# Interface edits in a minibinder against an actinomycete secreted protein

The target is a secreted protein from Actinomycetes, or possibly one domain of it.

Target sequence: MWTTLAPLIGVLLGGLMSMLAQRSAGRAVERGEARRSVRELAEARRNERLTHLIAFLSAVQEAERVAVDRYHHNLADEQWQARASQVLDSVWVTQKTIHVLCASEVSEAARSLAWAVQEVIRKGPEDPGEPQDEKVWAHIRPSRQAFLDLVRDQLS

Starting minibinder: SSPGERRAIRRAIRALRALERILEAYLREVEEEGDPDDPDDVEFKADTQSVLSLVRGLIAALKAM

The predicted pose of the binder on its target:
């Protein structure tokens, strides 16, 4: 978590130093530069939010593929388990970052989607009959759609 | 986490609190003296609120580490 947050903290601290330098300038210069500095930080925040939302969705998509692969390719338990563990770690790391950067509603929707993906990977579809792709997708779809709807609202 | 990492976290929290105070002062100023019909003041208020929310979230996350 620290390594994920440290670059963003660095940008914010650069903004702080810039604002402190501006406060030693004249008042009129201070106001104009304060507005520019705050806007730059707000843009940095929006860019970081978008970056991490995309990273989370990519991790979920990869985890969906891992879930489907268990039923189509019958991967060796150790190889598949290692890959499954890796994608789930990525899903949860990116979800935690969304928790820090985004509104609680978005964070909770991401959490629900992460649980849905984890459940399918660990337990599989409730009915293991054919076709497994549709059962994986159907289990995840409501949580994914709810998350995408909220992301769309955050981006508008 | 390592002692060096914990020291860096503590320093980051202190600096983020300083930024929080500056942003809170900016927000107070625009709320008290700003013109709600001036797009520049509306934008500055929204930007300040956005960055303040991030700073507070980061402080909370760092304190939980």
């Amino acid at each position: 978590m620290w390594t994920t947050l440290a670059p963003l903290i660095g940008v914010l601290l650069g903004g702080l130093m810039s604002m402190l330098a501006q406060r030693s300038a004249g008042r009129a210069v201070e106001r104009g530069e304060a507005r520019r500095s705050v806007r730059e930080l707000a843009e940095a925040r929006r860019n970081e939010r978008l970056t991490h939302l995309i990273a989370f969705l990519s991790a979920v998509q990869e985890a969906e593929r891992v879930a489907v692969d268990r039923y189509h390719h019958n991967l060796a338990d150790e190889q598949w388990q290692a890959r499954a563990s890796q994608v789930l770690d990525s899903v949860w790391v990116t979800q935690k970052t969304i928790h820090v950067l985004c509104a609680s509603e978005v964070s909770e929707a991401a959490r629900s989607l992460a649980w849905a993906v984890q459940e399918v990977i660990r337990k599989g579809p409730e009915d293991p009959g054919e076709p497994q792709d549709e059962k994986v997708w159907a289990h995840i779809r409501p949580s994914r759609q709810a998350f995408l709807d909220l992301v769309r609202d955050q981006l508008s | 986490s390592s002692p060096g990492e914990r020291r860096a976290i503590r320093r980051a929290i202190r600096a983020l609190r300083a930024l929080e105070r500056i942003l809170e002062a900016y927000l107070r100023e625009v709320e008290e003296e700003g013109d709600p019909d001036d797009p520049d003041d509306v934008e500055f208020k929204a930007d300040t609120q956005s960055v303040l929310s991030l700073v507070r979230g980061l402080i909370a996350a760092l304190k939980a580490m």

All structures and outcomes described here are computed predictions, untested by experiment.

1. Binder Phe44, which lies in the second helix against target Arg35 and Val38, is changed to Tyr. The calculation favors the edit, and it enters the working design. Tyr44 keeps the same neighbors, while hydrogen bonds from binder Asp40 to target Arg35 and from the binder's Ser50 side chain to target Arg45 disappear. These contacts do not explain the gain.

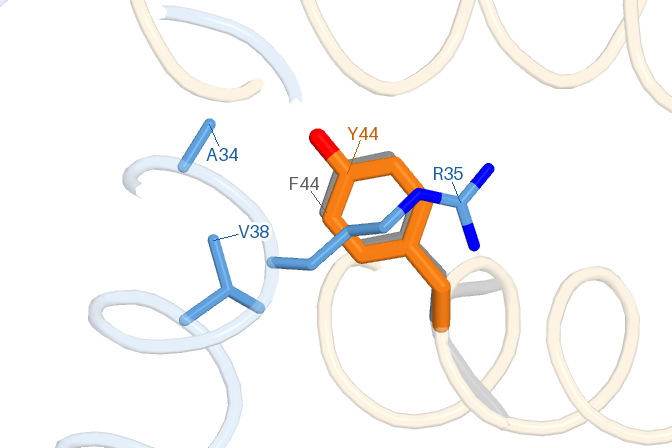
Phe44 to Tyr, with the old side chain in gray, the new one in orange, and target Ala34, Arg35 and Val38 in blue. Throughout, dashed lines are the polar contacts of just the one model drawn; the text counts only contacts that most of the models share.

2. Tyr26 to Leu replaces a ring on the binder's first helix that touches target Met19, Ala34 and Val38. The variant scores below the working design, so Tyr26 stays. Leu26 reaches only Ala34, and binder Leu19 also loses target Met19. Leucine is probably too short to span the surface that the ring covers.

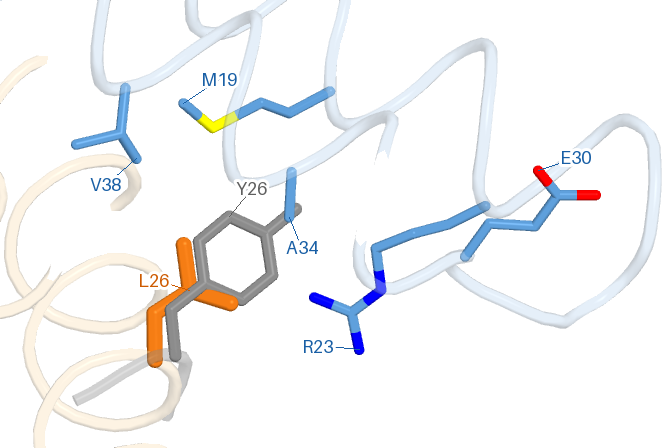
Tyr26 to Leu, with target Met19, Glu30, Ala34 and Val38.

3. Thr48 to Val alters a second-helix binder residue that only grazes target Val38. The edit is predicted to be harmful and is dropped. Val48 makes fuller contact with Val38, but binder Ser50 and Ala61 lose their packing against target Arg45 and Val100, respectively, even as the hydrogen bonds lost in trial 1 return. Since valine and threonine are similar in shape, the threonine hydroxyl may matter here.

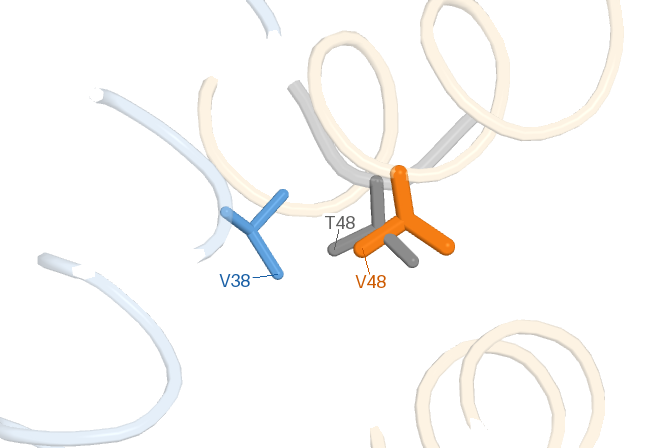
Thr48 to Val, beside target Val38.

4. Binder Leu19, on the first helix amid target Leu12, Leu16 and Met19, is changed to Ala. The result is expected to be a weaker binder and is set aside. Ala19 merely brushes target Leu13 and Leu16, and the surrounding contacts rearrange. Shortening the side chain likely leaves a gap in a hydrophobic part of the interface.

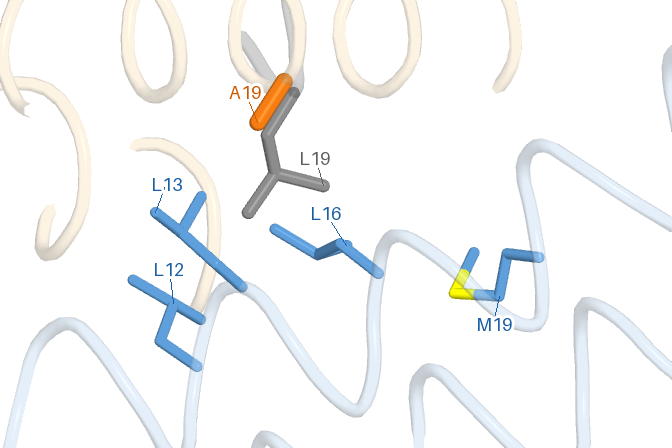
Leu19 to Ala, among target Leu12, Leu13, Leu16 and Met19.

5. Ser50 to Ala edits a second-helix binder residue that rests against target Arg45 and hydrogen-bonds to it through the backbone. This variant scores above the working design and replaces it. Ala50 still lies against Arg45. The serine hydroxyl has no hydrogen bond to the target in the preceding design, so removing it may cost little, while alanine's greater helix propensity may steady the binder.

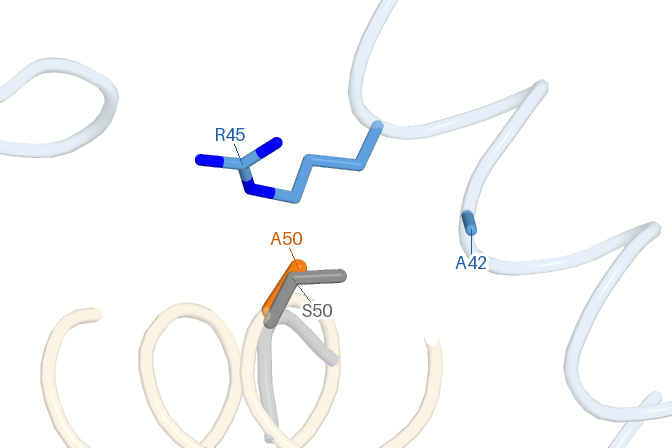
Ser50 to Ala, with target Ala42 and Arg45.

6. Thr48 to Val is tried with Ala50 in place, the binder's threonine again making only glancing contact with target Val38. The calculation strongly disfavors it, and Thr48 remains. The variant cannot be placed reliably on the target, so its contacts offer no explanation, though the direction agrees with trial 3.

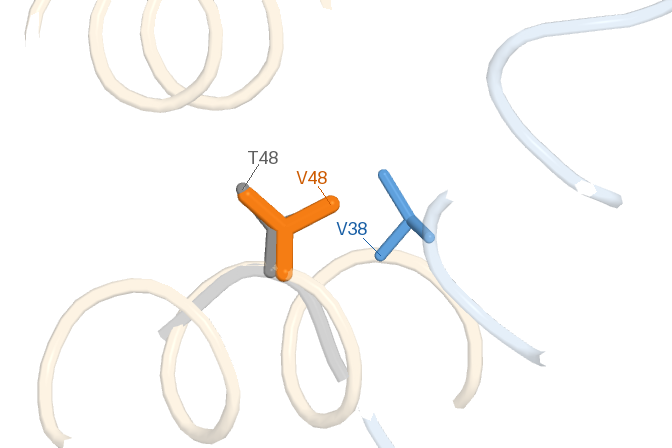
Thr48 to Val, overlaid on the earlier design's pose near target Val38.

7. Tyr26 to Leu is also repeated, now where the binder's tyrosine hydrogen-bonds to target Glu30 as well as touching Met19, Ala34 and Val38. By the model, the variant is less likely to bind, and it is discarded. Leu26 retains only Ala34, while binder Ala18 loses target Leu16 and binder Leu19 loses target Met19. Both the reach of the ring and its hydroxyl plausibly contribute.

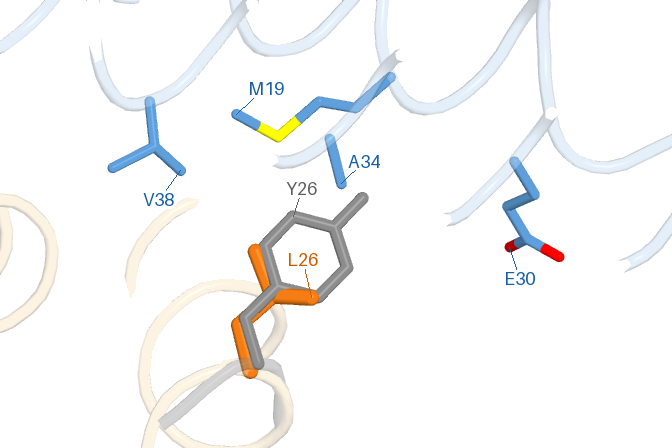
Tyr26 to Leu, facing target Met19, Glu30, Ala34 and Val38.

8. Gly57 to Ser adds a side chain where the binder's second helix scarcely meets target Val100. The edit is predicted to be helpful and joins Tyr44 and Ala50 in the working design. Ser57 hydrogen-bonds to the backbone of Val100, and farther away binder Glu43 gains packing against target Arg39. The new bond probably helps secure this end of the helix, and replacing a flexible glycine may also help.

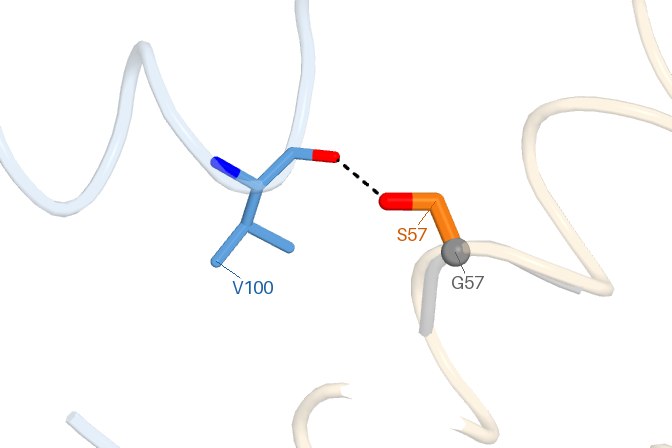
Gly57 to Ser, next to target Val100.

9. Tyr44 to Phe restores the binder's original ring against target Arg35 and Val38. The reversion scores below the working design, so Tyr44 is kept. Phe44 touches the same residues, but the distant bond between binder Ser57 and target Val100 is lost. Together with trial 1, this supports a preference for tyrosine, although local contacts do not reveal why.

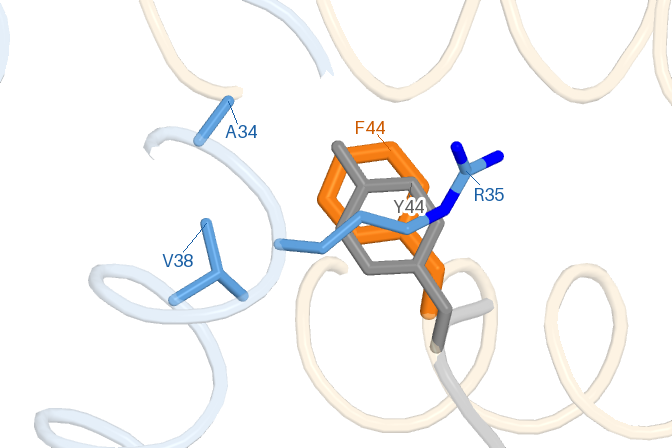
Tyr44 to Phe, with target Ala34, Arg35 and Val38.

10. Binder Glu43, which lies along target Arg39 from the second helix and forms a salt bridge with it, is changed to Trp. The variant is expected to be a much weaker binder and is rejected. No dependable bound arrangement emerges. A bulky, neutral indole is presumably a poor substitute for a carboxylate opposite this arginine.

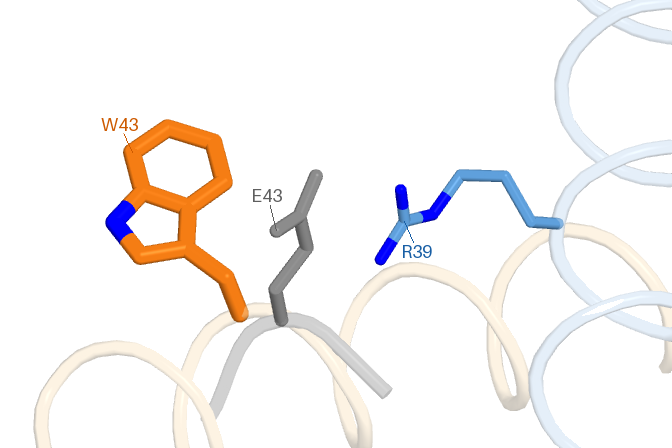
Glu43 to Trp, overlaid on the earlier design's pose beside target Arg39.

11. Tyr26 to Val removes the binder ring that contacts target Met19, Glu30, Ala34 and Val38 and hydrogen-bonds to Glu30. The edit is predicted to be very harmful and is not retained. Val26 only skims Met19. Binder Leu19 also loses Met19, binder Glu29 its salt bridge to target Arg31, and binder Ser57 its bond to target Val100. A short, branched side chain seems unable to bridge the gap, which may unsettle the wider interface.

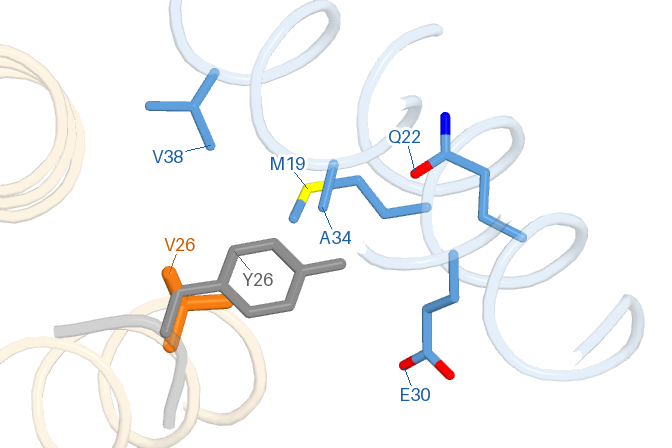
Tyr26 to Val, with target Met19, Glu30, Ala34 and Val38.

12. Thr48 to Glu puts a charge at the binder position that lightly touches target Val38. It scores far below the working design, which stays unchanged. The model finds no trustworthy placement for the variant. Given the valine results, the site may prefer a small, neutral, polar residue, although no contact establishes this.

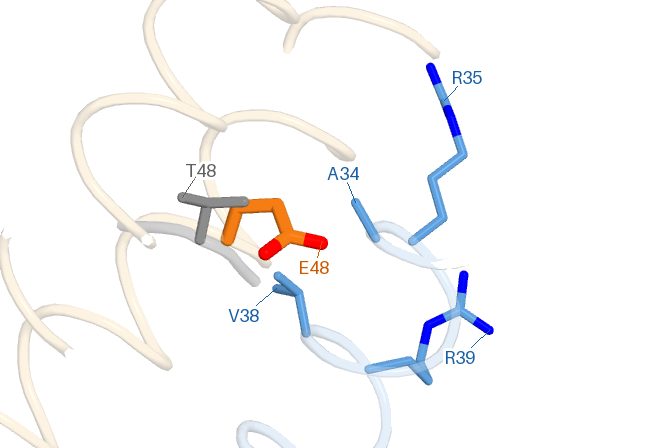
Thr48 to Glu, overlaid on the earlier design's pose with target Ala34, Arg35, Val38 and Arg39.

13. Tyr26 to Gly deletes the binder side chain spanning target Met19, Glu30, Ala34 and Val38. The calculation heavily disfavors the edit, and the tyrosine stays. Gly26 has no persistent contact with the target. Valine and glycine both fare worse than leucine, suggesting that reach matters here, and glycine may also loosen the helix.

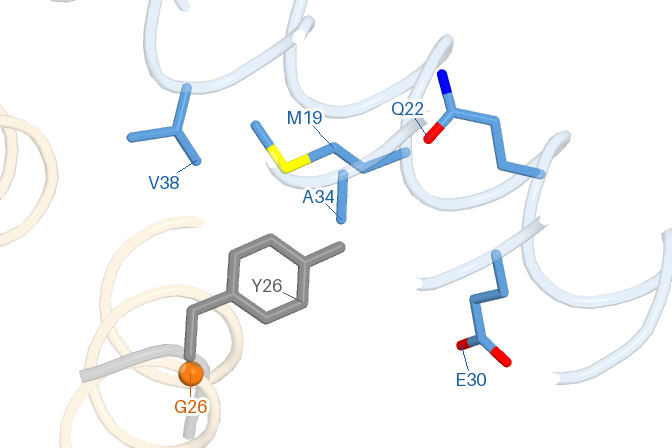
Tyr26 to Gly, opposite target Met19, Glu30, Ala34 and Val38.

14. Binder Glu29, which forms salt bridges from the first helix to target Arg27 and Arg31, is changed to Leu. By the model, this design is far less likely to bind, and it is abandoned. Its position on the target is too uncertain to assign contacts. The likely cause is the loss of a negative charge facing these arginines.

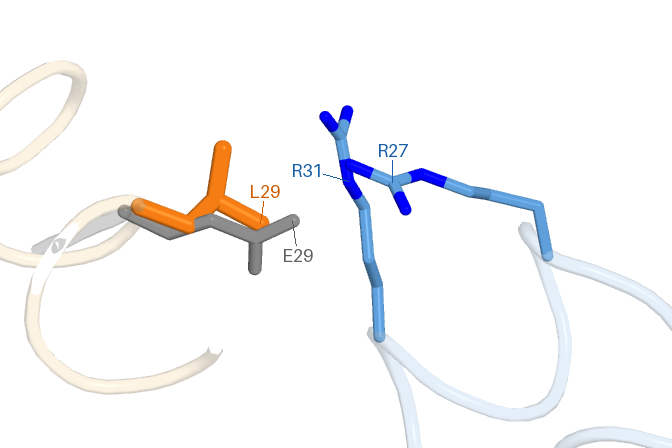
Glu29 to Leu, overlaid on the earlier design's pose with target Arg27 and Arg31.

15. Leu58 to Met changes a second-helix binder residue seated against target Leu5 and Leu8. The edit is predicted to be harmless but brings no clear gain, so Leu58 stays. Met58 keeps those neighbors and adds target Ile9 and Leu12, while binder Leu54 and Val55 gain target Leu101 and Leu12, respectively. The cost of ordering a more flexible side chain may offset the extra contact.

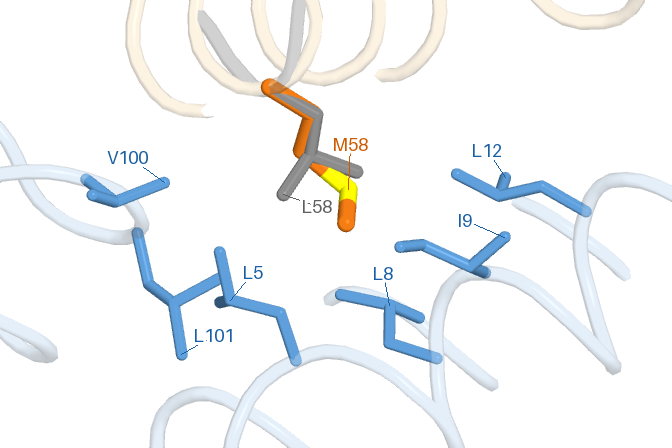
Leu58 to Met, among target Leu5, Leu8, Ile9 and Leu12.

16. Ala50 to Glu alters the binder residue that now both touches target Arg45 and hydrogen-bonds to it through the backbone. The variant scores far below the working design and is not adopted. Glu50 forms salt bridges with target Arg45 and Arg46, and binder Leu58 gains target Ile9 and Val100, but binder Ser57 and Ala61 both lose their hold on Val100. Accommodating the longer side chain may shift the helix at a cost that the salt bridges cannot repay.

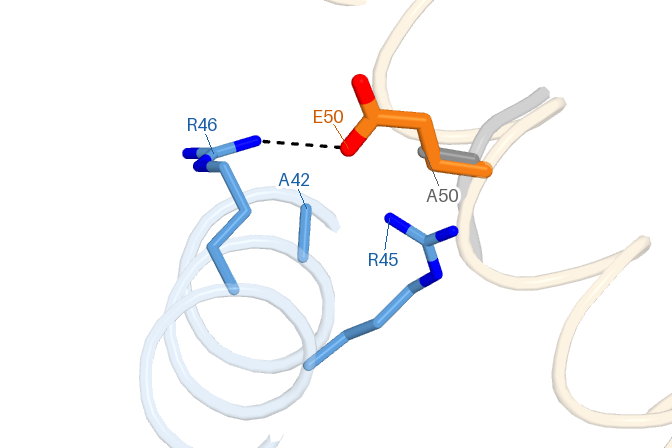
Ala50 to Glu, with target Ala42, Arg45 and Arg46.

The best design overall combines Phe44 to Tyr, Ser50 to Ala and Gly57 to Ser. It scores far above the starting design, and its interface is predicted with confidence.

Final sequence: SSPGERRAIRRAIRALRALERILEAYLREVEEEGDPDDPDDVEYKADTQAVLSLVRSLIAALKAM

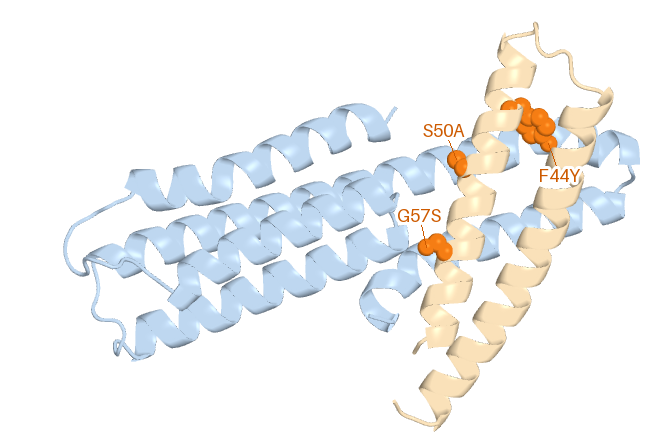
The whole final complex, with the target in pale blue, the binder in pale orange, and side chains that differ from the start as orange spheres.

The predictions favor a binder that offers hydrophobic side chains to the target's nonpolar N-terminal stretch and acidic ones to the arginines beyond it. Binder Leu19 appears to need its bulk, while position 58 accepts leucine or methionine. Binder Ile9, Leu62 and Met65 gather around target Trp2, although no trial tests them. Binder Tyr26 links target Met19 to the surface from Glu30 to Val38, and every smaller replacement tried is disfavored. Among the charged contacts, the model favors keeping binder Glu29 opposite target Arg27 and Arg31, and binder Glu43 opposite target Arg39.

The predicted gains come from modest changes on the binder's second helix: tyrosine at 44, a compact alanine at 50, and a serine at 57 that reaches the backbone of target Val100. The calculations argue against shrinking binder positions 19 or 26, exchanging the glutamates at 29 or 43 for hydrophobic residues, replacing Thr48 with valine or glutamate, and placing glutamate at 50. An added contact or salt bridge does not by itself improve predicted binding, and should be weighed against what changes elsewhere in the interface.